Scientist: The target is a putative pre-16S rRNA nuclease from an unclassified member of the Microgenomates group. Its site spans strands, helices and loops, and the binder is a 63-residue minibinder.

Target: MKVLGLDYGRVRIGLAIAEGPLAMPLKTVLYFGDRNKIIQTLRQIVNEEQVERIVVGISEGIMAKESEQLADLLAKELDLPVSRIDETLTTVEAKRRLLEGGAGAMKRGKTIDAAAAAVILQYWLDQDR

Starting design: MDEDDVFLAMYLQLRLRAAEEESLRLMRKYIRRNGVDPAVVEEAIRGAPPEQRERIRRILFGQ

Modelled complex:
Amino acid sequence: MKVLGLDYGRVRIGLAIAEGPLAMPLKTVLYFGDRNKIIQTLRQIVNEEQVERIVVGISEGIMAKESEQLADLLAKELDLPVSRIDETLTTVEAKRRLLEGGAGAMKRGKTIDAAAAAVILQYWLDQDR
Amino acid sequence: MDEDDVFLAMYLQLRLRAAEEESLRLMRKYIRRNGVDPAVVEEAIRGAPPEQRERIRRILFGQ
Repeated sequence: MKVLGLDYGRVRIGLAIAEGPLAMPLKTVLYFGDRNKIIQTLRQIVNEEQVERIVVGISEGIMAKESEQLADLLAKELDLPVSRIDETLTTVEAKRRLLEGGAGAMKRGKTIDAAAAAVILQYWLDQDR
Repeated sequence: MDEDDVFLAMYLQLRLRAAEEESLRLMRKYIRRNGVDPAVVEEAIRGAPPEQRERIRRILFGQ
């Protein structure tokens, strides 16, 4: 079973993929607000990897509405189950900081967004479903 | 290692802390499929407990 995880951002989306019990970083998509680019990219990944479910991290505050809207759009456009996970429950920020600390306080690169998506996806995988 | 490689190594290191055999085999599949630089994999292994490193290396590099 293949599952795709998303960490929503306004400029870029972090993506992760899971096969079985392990989530791994996949890529970052620079979309600059163009939601058609997100849909196009995800449709290609879903077809190539035979993804069966998408997990979307739901942000806090103002971005919560935007991340919920993206989850609704993906469910409609990709015709796949979409699960929502509250980012505050996933410890993604704490694990992001651990990753940064392990890298010796290196500046944030594109891979950290994909790693954050993998943390979100791994939290979802670790729940009883 | 470039910045993306460093972050990948750190993520792998995080997963290696509690990795079961199945997760190690899936990690190997990912490493092979994506052509992950062996230096990145070795850096991740350096964060594992010393007594586990040779076992982990054996699984991740393929036998």

Colleague: Every structure and outcome here is computed, with each verdict resting on how a predicted interface scores rather than on an assay.

Scientist: Each step modifies the binder, starting from the best design so far. What does p.Leu8Val do in helix 1?

Colleague: It scores far below the start. Leu8 only grazes target Pro25 and Thr111, and the valine variant cannot be placed reliably. Such light contact explains little, though valine's branching near the backbone may suit the helix poorly.

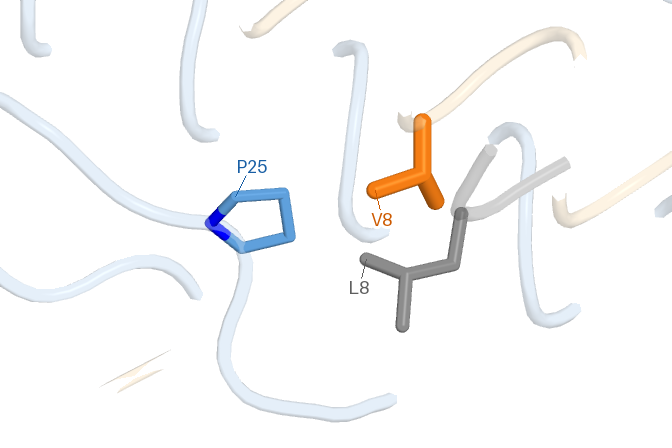
Binder p.Leu8Val near target Pro25, with the old side chain gray, the new one orange and target residues blue. Here and below, any dashes link polar atoms that lie close in one sampled model; the text goes by what most predictions agree on, which may be fewer bonds.

Scientist: And p.Asp4Asn, in the same helix?

Colleague: The calculation disfavors it. Asp4 hydrogen-bonds to target Thr111 through both that residue's backbone and side chain, while asparagine leaves the pose uncertain. A charged carboxylate may be the better acceptor here.

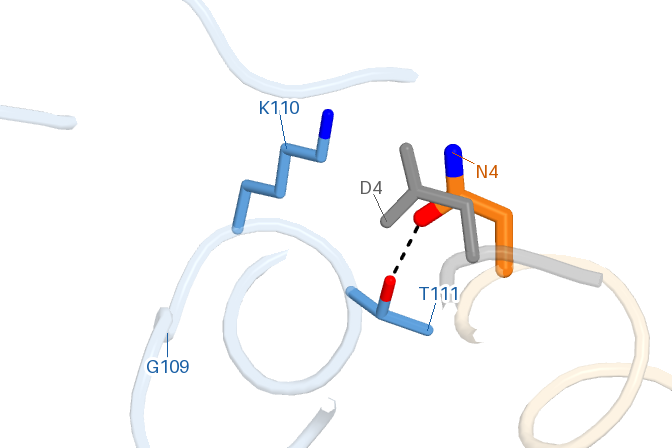
Binder p.Asp4Asn beside target Gly109, Lys110 and Thr111.

Scientist: What about p.Tyr30Trp in helix 2?

Colleague: That scores below the start. Tyr30 rests on target Met24 and hydrogen-bonds to the Pro25 backbone. Tryptophan gives no dependable pose, perhaps because it is bulkier and lacks the hydroxyl.

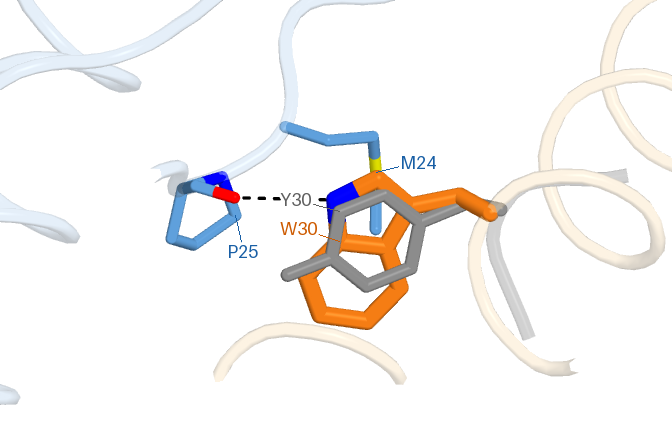
Binder p.Tyr30Trp beside target Met24 and Pro25.

Scientist: Next door, p.Lys29Ala?

Colleague: It is disfavored. Alanine cannot form Lys29's salt bridge with target Glu19, and the binder's placement becomes uncertain, suggesting that the charge pair helps position helix 2.

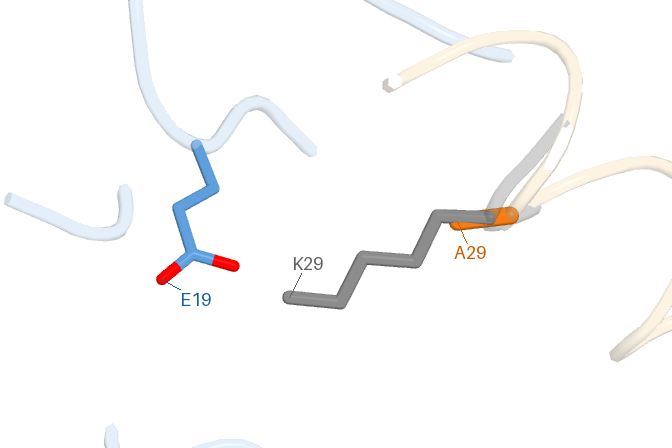
Binder p.Lys29Ala with target Glu19.

Scientist: How does p.Glu22Phe/p.Ser23Phe/p.Tyr30Val fare?

Colleague: It scores far below the start, with no trustworthy pose. Originally, Glu22 lies against target Pro21, Ser23 brushes Pro21 and Leu22, and Tyr30 bonds to Pro25. Added bulk or the missing hydroxyl could be responsible, but these helix 2 substitutions cannot be separated.

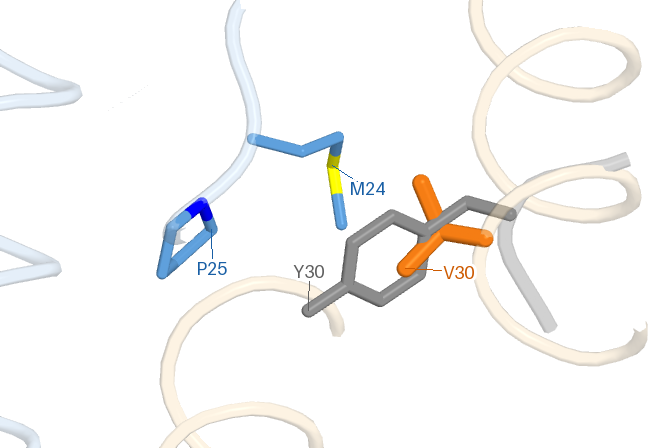
Binder p.Tyr30Val overlaid on the earlier design's pose, with target Met24 and Pro25.

Scientist: Back in helix 1, p.Met10Ala?

Colleague: It scores about level, so the starting design stays. Met10 sits against target Gly102, whereas alanine just reaches Leu99, and binder Glu3 gains contact with target Gly109. The long side chain seems dispensable.

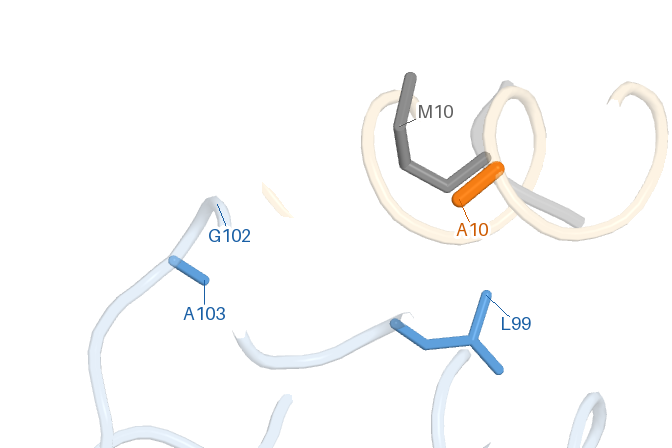
Binder p.Met10Ala near target Leu99, Gly102 and Ala103.

Scientist: What happens with p.Val6Arg?

Colleague: It scores above the start and becomes the best design so far. On helix 1, valine contacts target Ala103 and Met106, while arginine merely skims Gly102, so the contacts do not explain the gain.

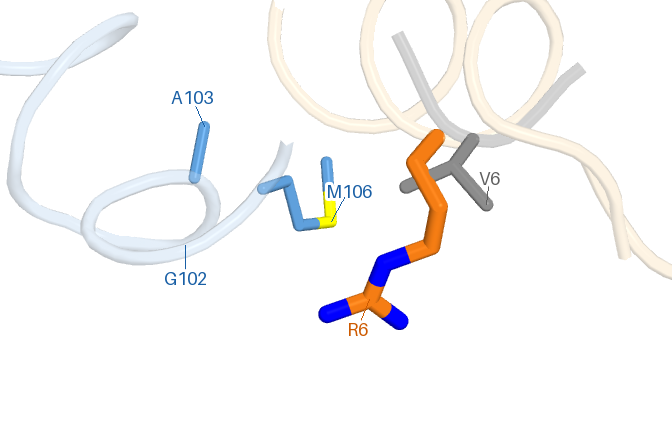
Binder p.Val6Arg near target Gly102, Ala103 and Met106.

Scientist: Then p.Arg6Ser?

Colleague: Serine scores below arginine, which is kept. It makes no consistent target contact, and binder Asp4 loses a hydrogen bond to the target Lys110 backbone. Position 6 may influence how its neighbors sit.

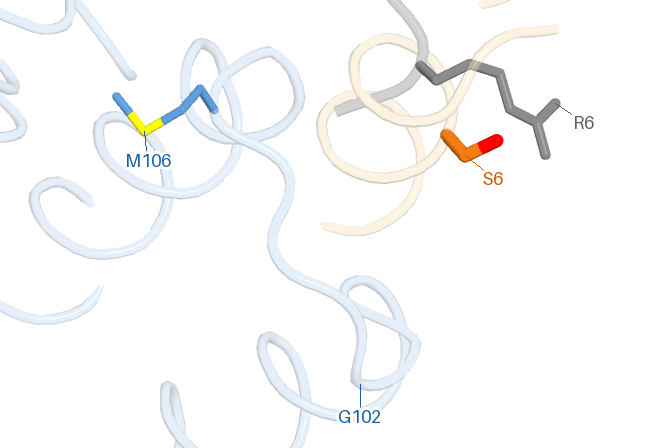
Binder p.Arg6Ser with target Gly102 and Met106.

Scientist: And p.Phe7Val, one residue along?

Colleague: The calculation favors it, and it is carried forward. Valine keeps phenylalanine's contacts with target Thr111 and Ile112 but gives up Ala103, which binder Glu3 now touches. A smaller hydrophobic group may let helix 1 settle more comfortably.

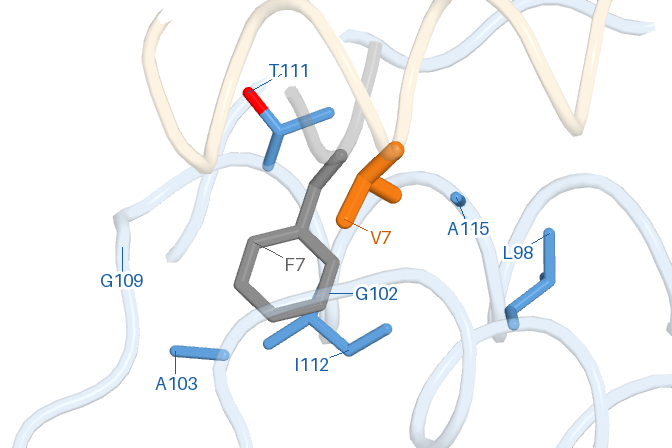
Binder p.Phe7Val among target residues including Ala103, Thr111 and Ile112.

Scientist: What of p.Glu3Tyr/p.Tyr11Trp/p.Tyr30Arg, across both helices?

Colleague: It is strongly disfavored, and no reliable pose emerges. Beforehand, Glu3 touches target Ala103, Tyr11 hydrogen-bonds to the Ala23 and Ala118 backbones, and Tyr30 to that of Pro25. Replacing both bonding tyrosines is a plausible cause, though this step isolates neither.

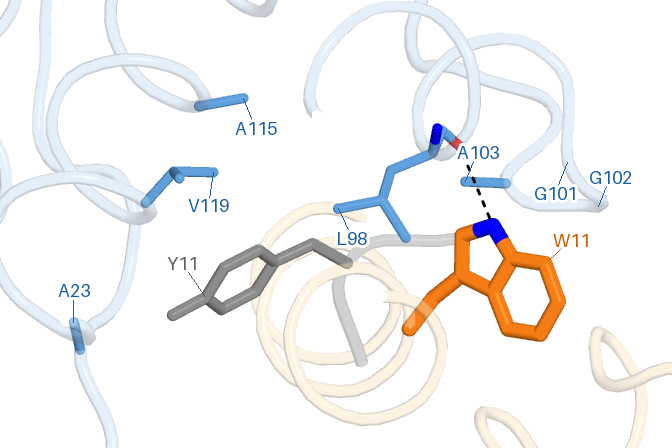
Binder p.Tyr11Trp among target residues including Ala23, Ala115 and Val119.

Scientist: How about p.Asp4Ser?

Colleague: It scores below the best design so far. Serine still touches target Thr111 but loses aspartate's hydrogen bonds to Lys110 and Thr111, and binder Tyr11 loses contact with target Ala115. Together with the asparagine result, this suggests the carboxylate matters.

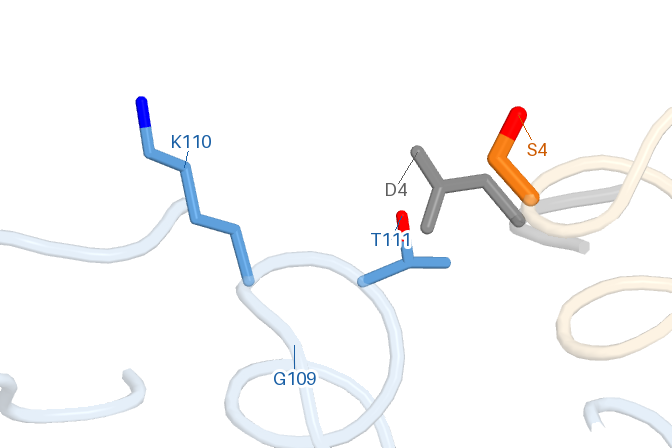
Binder p.Asp4Ser beside target Gly109, Lys110 and Thr111.

Scientist: In helix 2, p.Met27Lys?

Colleague: The calculation disfavors it heavily. Met27 lies against target Leu22, and with lysine the pose is unresolved. A charge is probably poorly tolerated on this hydrophobic patch.

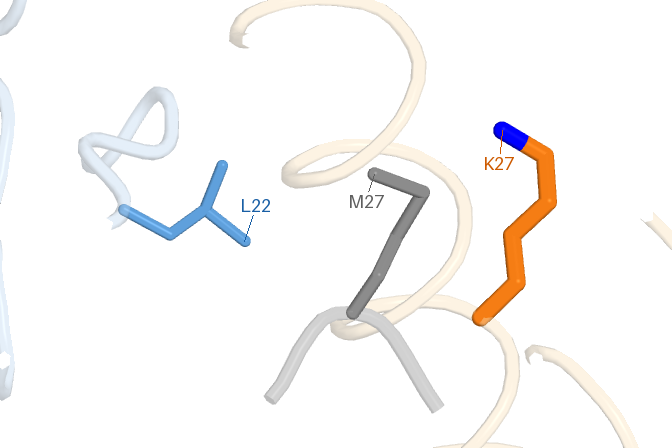
Binder p.Met27Lys overlaid on the earlier design's pose, with target Leu22.

Scientist: What does p.Tyr11Phe do in helix 1?

Colleague: It scores far below the best design so far. The ring keeps most of its packing, including target Met24, Pro25 and Val119, but the hydrogen bonds to the Ala23 and Ala118 backbones vanish. Binder Leu8 also leaves target Pro25, while binder Glu3 gains a bond to the target Lys107 backbone. Only the hydroxyl is removed, so it likely anchors the ring.

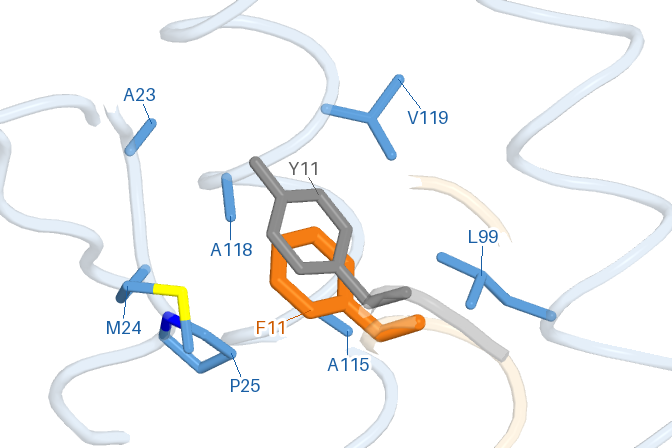
Binder p.Tyr11Phe among target residues including Ala23, Met24, Pro25 and Ala118.

Scientist: And p.Glu20Thr/p.Ser23Gln/p.Asp37Ala?

Colleague: This scores above the best design so far, and all three are kept. Where Ser23 made only glancing contact, Gln23 rests on target Pro21 and hydrogen-bonds to its backbone, although binder Tyr11 loses target Ala115. Binder loop positions 20 and 37 have no persistent target contact before or after. The new bond may help, but so may removing two negative charges.

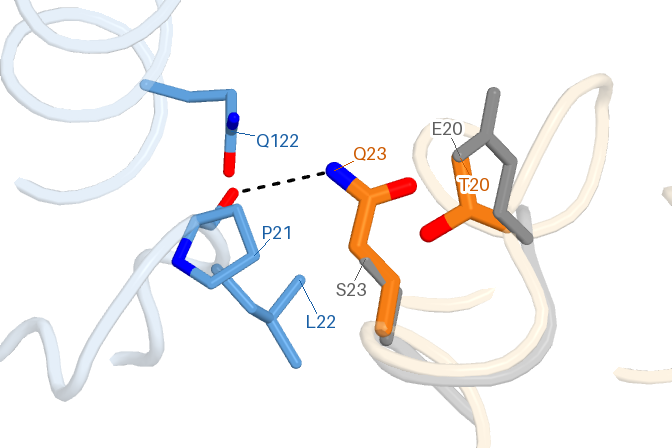
Binder p.Ser23Gln/p.Glu20Thr with target Pro21, Leu22 and Gln122.

Scientist: Near the start of helix 1, p.Glu3Met?

Colleague: The result is essentially unchanged, and Glu3 stays. Methionine retains contact with target Gly102 but loses the packing and backbone hydrogen bond at Ala103, suggesting that these contribute little.

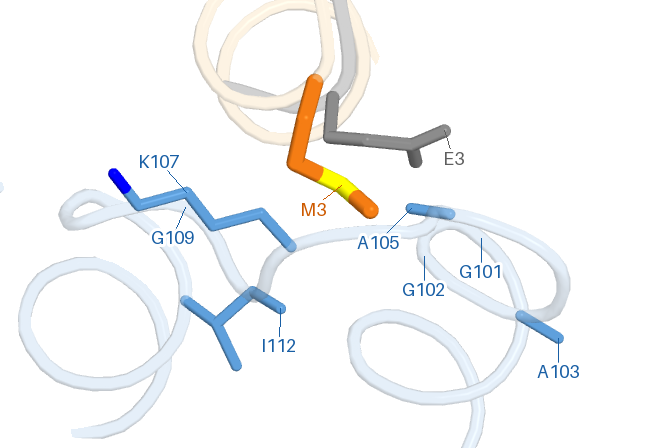
Binder p.Glu3Met near target residues including Gly102 and Ala103.

Scientist: What about p.Glu3Tyr alone?

Colleague: It roughly ties and is not adopted. Tyrosine keeps target Gly102 and trades Ala103 for Arg108, Gly109 and Ile112, without evident benefit. That points toward positions 11 and 30 as the trouble in the earlier combination.

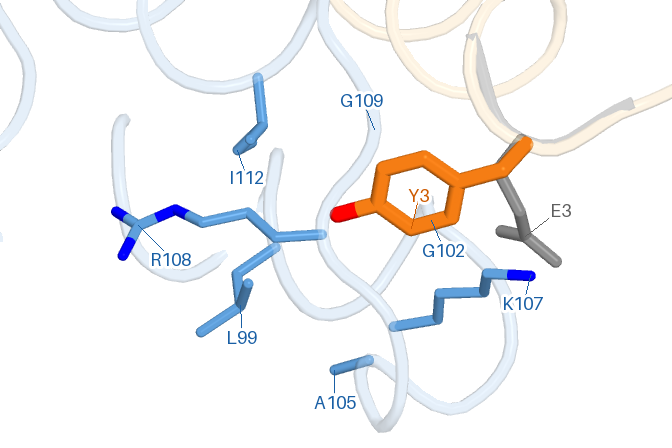
Binder p.Glu3Tyr near target residues including Gly102, Arg108, Gly109 and Ile112.

Scientist: How does p.Met27Phe fare?

Colleague: Phenylalanine scores far below methionine. It touches target Met24 as well as Leu22, but binder Tyr30 loses its bond and packing with target Pro25, and binder Arg33 its salt bridge with target Glu49. The rigid ring may displace helix 2, so hydrophobicity alone seems insufficient.

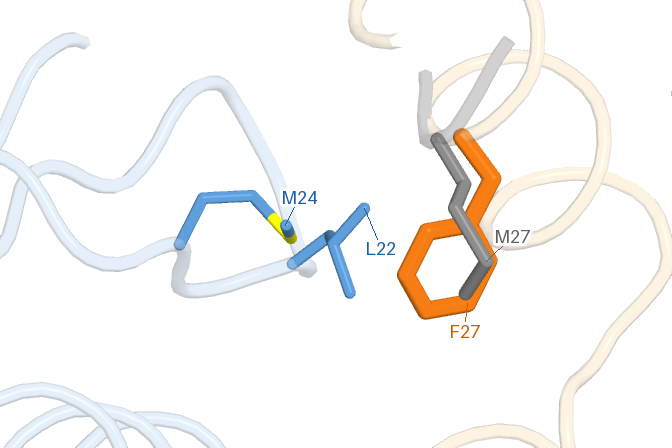
Binder p.Met27Phe beside target Leu22 and Met24.

Scientist: And p.Gln23Met?

Colleague: The two score about the same, so Gln23 remains. Methionine loses the hydrogen bond to target Pro21 but lies against both Pro21 and Leu22. Packing may compensate, or the bond may matter little.

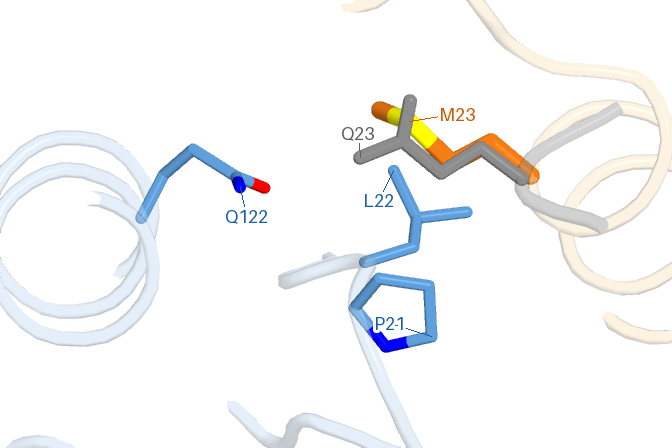
Binder p.Gln23Met with target Pro21, Leu22 and Gln122.

Scientist: Which design is best overall?

Colleague: The one carrying p.Val6Arg/p.Phe7Val/p.Glu20Thr/p.Ser23Gln/p.Asp37Ala. It scores far above the start, and its interface is confidently predicted.

Final design: MDEDDRVLAMYLQLRLRAATEEQLRLMRKYIRRNGVAPAVVEEAIRGAPPEQRERIRRILFGQ

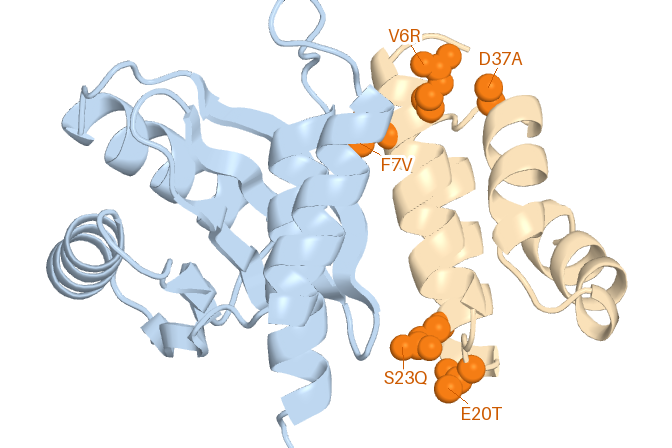
The final complex, with the target pale blue, the binder pale orange and side chains that differ from the start as orange spheres.

Scientist: So what does this target want from a binder?

Colleague: The predictions favor side chains that hydrogen-bond to the target's backbone: binder Asp4 to Lys110 and Thr111, Tyr11 to Ala23, and Tyr30 to Pro25. Around these, they favor flexible, nonpolar Met27 against target Leu22, positive Lys29 opposite target Glu19, and compact Val7 against target Thr111 and Ile112. Binder Leu8 and Arg6 are preferred for less clear reasons, and Thr20, Gln23 and Ala37 are favored as a group. Positions 3, 10 and 23 tolerate the single substitutions tried.

The calculations argue against removing Asp4's carboxylate or Tyr11's hydroxyl, enlarging Tyr30, shortening Leu8 or Lys29, and putting lysine or phenylalanine at position 27. An extra contact is no gain in itself, especially when established hydrogen bonds and salt bridges are lost along with it.